Biochemist: The starting design is an antibody Fv against an SXP/RAL-2 family protein with an Ani s 5-like cation-binding domain, from Obtectomera.

Target sequence: MDSMDDIFKNLEKQGKTDVENLVQWMKDSKLIDTSKEQESKARKMFRDVQDVQRVELQKFKEIIEKLAAEQKKTVDQLTKQLAAEGPKFVNAAMAGINAFTDALKGK

Starting design: VH: QVQLVQSGAEVKKPGASVKVSCKGSGYTFKRYDMHWVRQAPGQRLEWIGEIYTGSGNARYNQKFKGRVTLTVDISASTAYMELSSLRSEDTAVYYCARSPITRNPLDIWGQGTLVTVSS VL: DVVMTQSPLSLPVTPGEPASISCRSSQSLDDEDDYSELNWYLQKPGQSPQLLIYGVSKRASGVPDRFSGSGSGTDFTLKISRVEAEDVGVYYCMQDSVYSTTFGQGTKVEIK

The two are predicted to dock like this:
Amino acid sequence: MDSMDDIFKNLEKQGKTDVENLVQWMKDSKLIDTSKEQESKARKMFRDVQDVQRVELQKFKEIIEKLAAEQKKTVDQLTKQLAAEGPKFVNAAMAGINAFTDALKGK
Amino acid sequence: QVQLVQSGAEVKKPGASVKVSCKGSGYTFKRYDMHWVRQAPGQRLEWIGEIYTGSGNARYNQKFKGRVTLTVDISASTAYMELSSLRSEDTAVYYCARSPITRNPLDIWGQGTLVTVSS
Amino acid sequence: DVVMTQSPLSLPVTPGEPASISCRSSQSLDDEDDYSELNWYLQKPGQSPQLLIYGVSKRASGVPDRFSGSGSGTDFTLKISRVEAEDVGVYYCMQDSVYSTTFGQGTKVEIK
């Protein structure tokens, strides 16, 4: 099983470390629920990033640390949840790219 | 140069619906979310809601929930606000305004769209 | 909902003099879990609002340094050190959090 760090670096190579993708990964991994308040909170946890299109791994780790403290869980528990969903999340990101490319070619 | 350009003024009867458009240019549209704010004549600014341009999810001022729908078309760099079941107190100038996706300062505003509801 | 209350609602000024506008929230804006922020906007006559101050005290791009913001908790202040004719208009404070976004009533600044 790839670590959370390995999965993040894969997303980084794909250009998929934007805030929206990372929040979606957190939602898919059930670190947060899908309520509008929890989505708003998750986005605002990234308020100090310099580039919302390319979040750095260390910043993402800081956000996971804060979330773990709020949920009274360990960082290890949350990173394992992200890692468990990671391969599926990476494959979905690649499928979206391929579907877009196929749509352009088929038209 | 960054700007938001809104659709033109509208005159509507009570019970009708209105859809206002807001086109962004001069910036990467998906890097910013879109807010809608209205101002009735002589009144304060009133926040209507916010749409997350990347996901299309929206959150609303509870006062308007059930009557307002926010949408985006990312390929057209355009946001939309639709307000239904119009009444005379909905007469106002409607603004779009963008914010960073991680904070809500409204740094660029559209020119405003006057919606007049009269019988 | 968080209620934002401005005072004064009308502020006639002489050019060159200072002006001060108060904004008070019904709830503390210091709650870190709500990610609350306090921003200030100016709406000049016949124009769209424009951002002046965000995050209580940070000036937006292009805003002159005669504008400053301060405060914490429930009490916030916008100051104009020397009012100029171009500063006339309605000033609004705005709070934003994960739960809500609300404006104050506005303070109309005009030359007397």

How does it sit?

Structural biologist: Every structure and outcome here is a computer prediction, with nothing measured in a lab. Numbering is sequential along each chain; HC and LC mark the binder's heavy and light chains, and unmarked residues are the target's. HC CDR3 lies against Val19, Arg43, Phe46 and Arg47, while HC CDR2 reaches Glu20, Lys36 and Glu39. The LC loops cover a largely basic stretch that includes Lys41, Lys44 and Arg47. This design is our first baseline.

Biochemist: What happens with aspartate in place of HC Thr102?

Structural biologist: Predicted binding is greatly reduced. The threonine nestles among Val19, Arg43, Phe46 and Arg47, whereas this candidate has no reliable placement on the target. The arginines might seem to invite an acid, but burying a charge beside valine and phenylalanine probably costs too much.

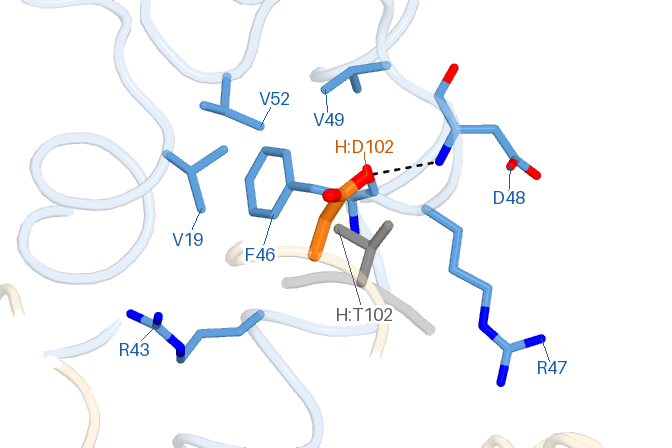
Aspartate in place of HC Thr102 near Val19, Arg43, Phe46 and Arg47, with the old side chain gray, the new one orange and target residues blue. Only one of the repeated predictions is pictured each time, with dashes for its possible hydrogen bonds; a bond that most other predictions lack is treated as absent in the text.

Biochemist: And leucine in place of HC Asn104?

Structural biologist: That is expected to hurt. The asparagine only grazes Lys44, and with leucine the binding arrangement is uncertain, so the contacts don't explain the loss.

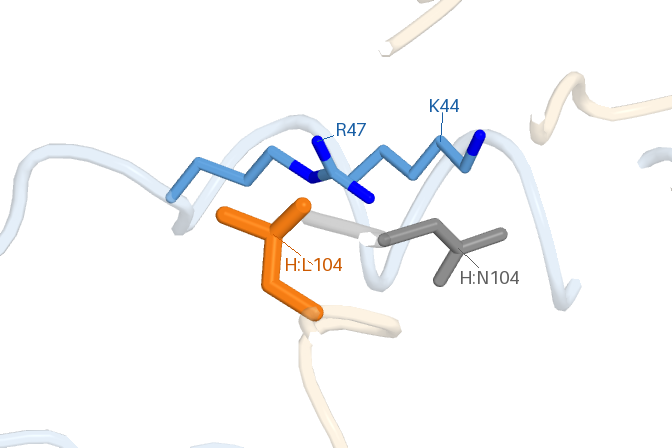
Leucine in place of HC Asn104, with target Lys44 and Arg47.

Biochemist: In the same loop, what about glutamine in place of HC Ile101?

Structural biologist: It sharply reduces predicted binding. Isoleucine rests against Val19 and Val52; the glutamine candidate cannot be positioned with confidence. A polar amide is presumably a poor partner for that hydrophobic patch.

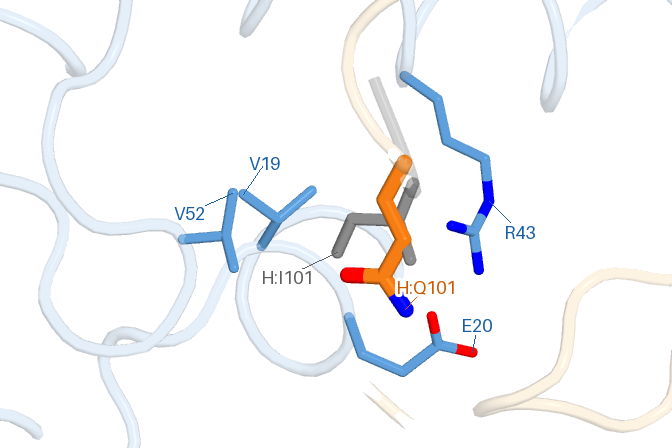
Glutamine in place of HC Ile101, with target Val19, Glu20, Arg43 and Val52.

Biochemist: How does leucine in place of HC Asn57 fare?

Structural biologist: It is expected to hurt badly. This CDR2 asparagine hydrogen-bonds to Glu39, which leucine's side chain cannot do. That may be the reason, though the modelled complex is too uncertain to show what leucine touches.

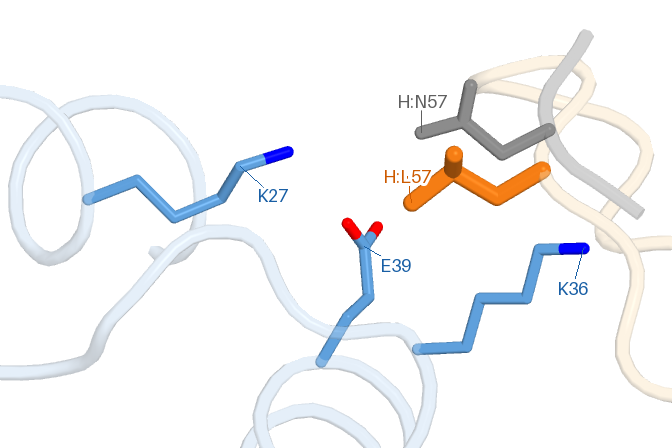
Leucine in place of HC Asn57, with target Lys27, Lys36 and Glu39.

Biochemist: What does phenylalanine in place of LC Ser36 do?

Structural biologist: Predicted binding is improved, and this candidate becomes the baseline. The CDR1 serine has no consistent contact with the target, and phenylalanine merely brushes Arg47. Elsewhere, LC Val98 trades packing against Ser40 and Lys44 for Glu37. The ring may adjust how the loops sit, but its own contact hardly accounts for the gain.

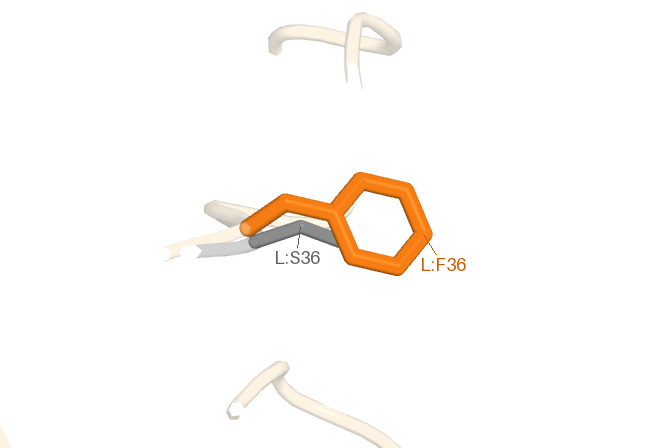
Phenylalanine in place of LC Ser36, with no target residue near enough to draw.

Biochemist: And glutamine in place of HC Arg103?

Structural biologist: Here predicted binding is reduced. Although close to the like-charged Arg47, the arginine packs against it, hydrogen-bonds to its backbone and forms a salt bridge with Asp48. Glutamine keeps only the packing. A new salt bridge from LC Glu37 to Lys44 apparently fails to compensate.

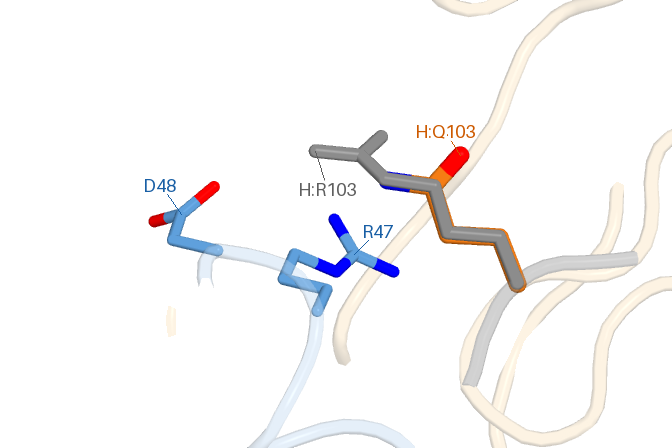
Glutamine in place of HC Arg103, with target Arg47 and Asp48.

Biochemist: What about tryptophan in place of HC Asp33?

Structural biologist: That mutation is expected to hurt a great deal. The CDR1 aspartate makes a salt bridge with Arg43, despite lying near acidic Glu20. No trustworthy arrangement emerges with tryptophan, so either the lost charge or the added bulk could be responsible.

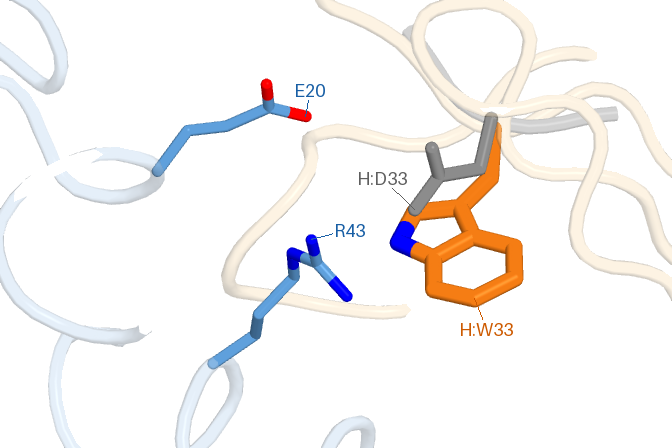
Tryptophan in place of HC Asp33, with target Glu20 and Arg43.

Biochemist: How about arginine in place of HC Gly54?

Structural biologist: It is expected to help, and joins LC Phe36 in the baseline. Glycine scarcely reaches Glu20. Arginine lies against it, forms a salt bridge with Asp18 and hydrogen-bonds to Asn21, so a long, positive side chain seems to suit this acidic patch. HC Ile101 also gains packing with Glu20 and a backbone hydrogen bond to Arg43.

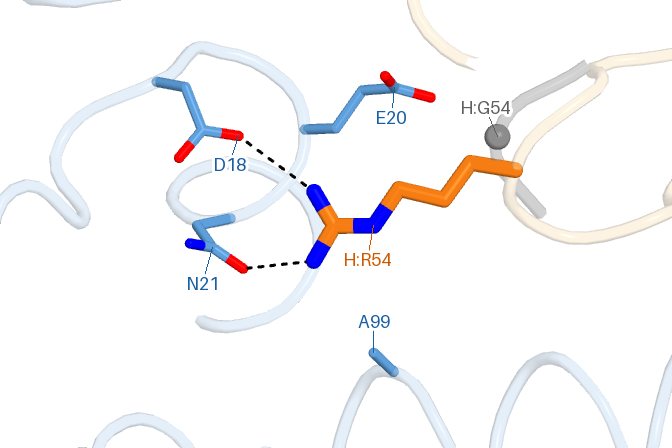
Arginine in place of HC Gly54, with target Asp18, Glu20 and Asn21.

Biochemist: What comes of tryptophan in place of HC Tyr52?

Structural biologist: Predicted binding is essentially unchanged, so tyrosine stays. Both rings lean on Glu39 and Arg43, and tryptophan extends to Lys36 and Ser40. Neighboring binder residues gain hydrogen bonds, while HC Ile101 loses its bond to Arg43. Broader contact need not bring a net benefit.

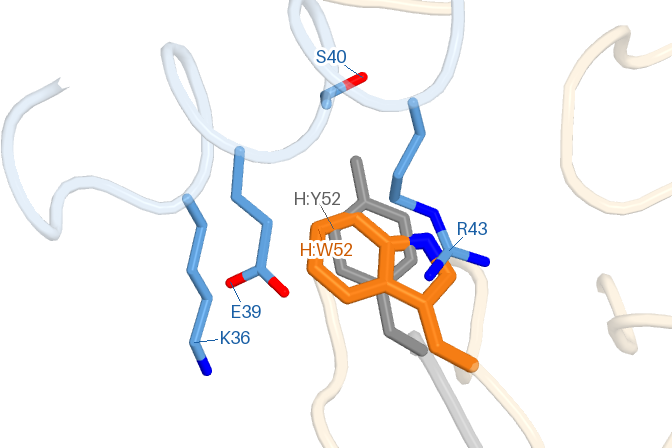
Tryptophan in place of HC Tyr52, with target Lys36, Glu39, Ser40 and Arg43.

Biochemist: And glutamate in place of HC Tyr52?

Structural biologist: The reduction in predicted binding is large. Glutamate still lies against Arg43 and even adds a salt bridge to it, but replaces the packing against Glu39 with a close approach of negative charges. An uncharged ring probably suits these oppositely charged neighbors better.

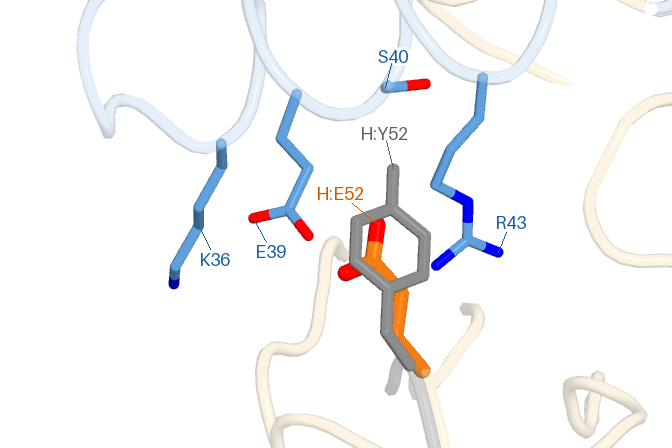
Glutamate in place of HC Tyr52, with target Lys36, Glu39, Ser40 and Arg43.

Biochemist: In LC CDR3, what about threonine in place of LC Val98?

Structural biologist: It is expected to hurt. Valine touches Glu37 and Lys41 and makes a backbone hydrogen bond to Ser40. Threonine, similar in shape but more polar, retains only Glu37, and HC Ile101 loses its hydrogen bond to Arg43. The missing Lys41 contact may be what matters.

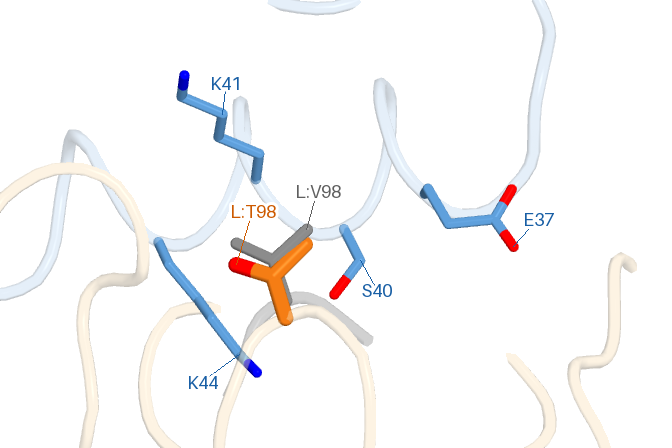
Threonine in place of LC Val98, with target Glu37, Ser40, Lys41 and Lys44.

Biochemist: How does glutamate in place of LC Tyr35 compare?

Structural biologist: Predicted binding falls far below the baseline. Tyrosine spreads across Lys41, Lys44, Met45 and Arg47, with a hydrogen bond to Lys66 and a backbone one to Arg47. Glutamate manages packing with Lys41 and a backbone hydrogen bond to Lys44, but sits close to Glu70. Lost packing and repulsion likely outweigh any attraction to the lysines.

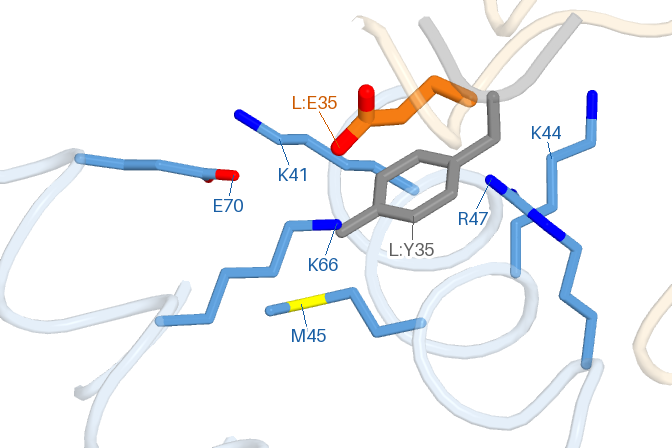
Glutamate in place of LC Tyr35, with target Lys41, Lys44, Met45, Arg47, Lys66 and Glu70.

Biochemist: And glutamine in place of LC Val98?

Structural biologist: That leaves predicted binding about unchanged, and valine is kept. Glutamine preserves the Glu37 and Lys41 contacts and packs against Ser40. The same hydrogen bonds disappear as with threonine, which suggests Lys41 packing makes the difference.

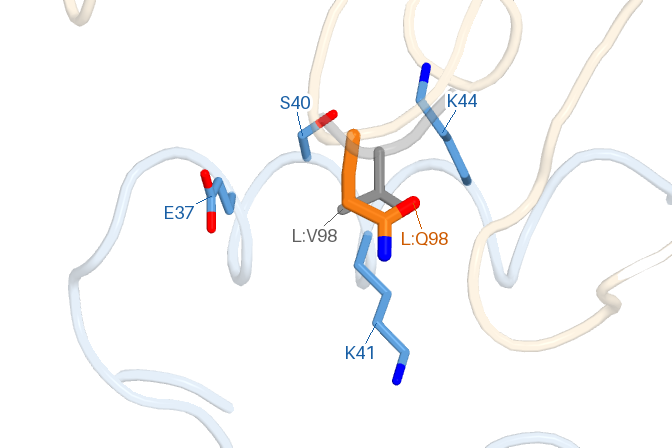
Glutamine in place of LC Val98, with target Glu37, Ser40, Lys41 and Lys44.

Biochemist: What happens with asparagine in place of HC Ser55?

Structural biologist: Predicted binding is improved, and the mutation enters the baseline. Serine only skims Glu39, whereas asparagine hydrogen-bonds to it, plausibly because the longer side chain brings a donor within reach.

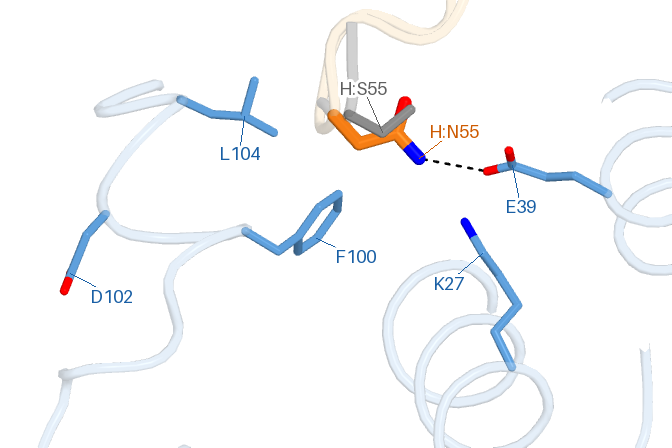
Asparagine in place of HC Ser55, with target residues including Lys27 and Glu39.

Biochemist: What about tryptophan in place of HC Arg31?

Structural biologist: It is expected to make little difference, so arginine remains. Both side chains touch Gln53, and the ring's added contact with Asp18 brings no evident advantage.

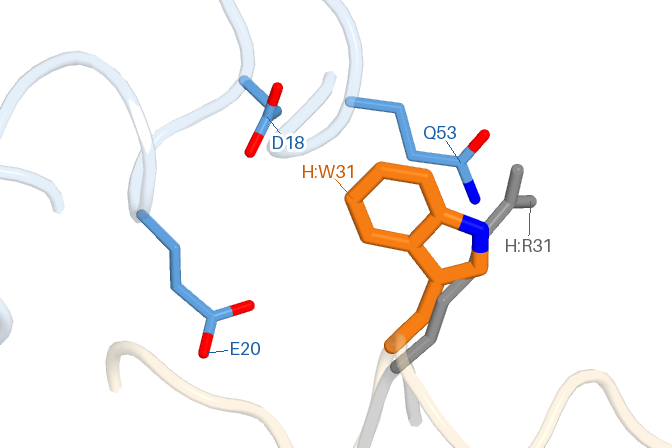
Tryptophan in place of HC Arg31, with target Asp18, Glu20 and Gln53.

Biochemist: Which design ranks highest overall?

Structural biologist: The one combining LC Phe36, HC Arg54 and HC Asn55. Its predicted binding is greatly improved over the start, and its interface is confidently modelled, with HC Arg54 now forming salt bridges to both Asp18 and Glu20.

Its sequence is: VH: QVQLVQSGAEVKKPGASVKVSCKGSGYTFKRYDMHWVRQAPGQRLEWIGEIYTRNGNARYNQKFKGRVTLTVDISASTAYMELSSLRSEDTAVYYCARSPITRNPLDIWGQGTLVTVSS VL: DVVMTQSPLSLPVTPGEPASISCRSSQSLDDEDDYFELNWYLQKPGQSPQLLIYGVSKRASGVPDRFSGSGSGTDFTLKISRVEAEDVGVYYCMQDSVYSTTFGQGTKVEIK

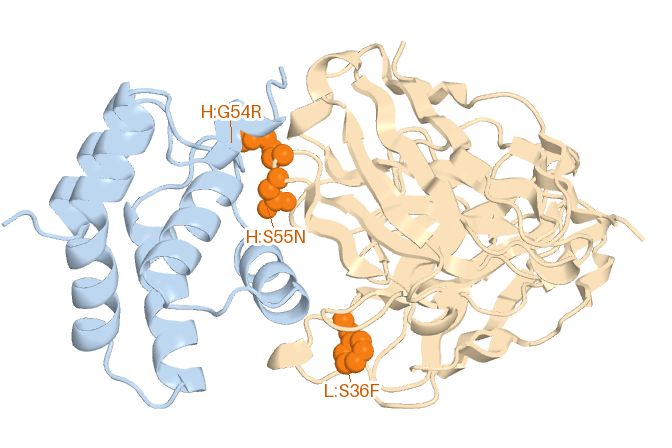
The whole final complex, with the target pale blue, the binder pale orange and side chains that differ from the start as orange spheres.

Biochemist: So what does this target want from a binder?

Structural biologist: At the center, the predictions favor hydrophobic HC Ile101 and small, uncharged HC Thr102 against Val19, with HC Asp33 pairing with Arg43 and HC Arg103 with Asp48. In HC CDR2, they favor arginine at 54 for Asp18 and Glu20, asparagines at 55 and 57 for Glu39, and an aromatic ring at 52. On the LC, they prefer tyrosine at 35 and a residue at 98 that reaches Lys41, such as valine or glutamine. LC Phe36 and HC Asn104 are preferred for less clear reasons.

They argue against removing those salt bridges and hydrogen-bond donors, putting a polar amide at HC 101, or placing acids at HC 52, HC 102 or LC 35, where the target's basic residues have acidic or hydrophobic neighbors.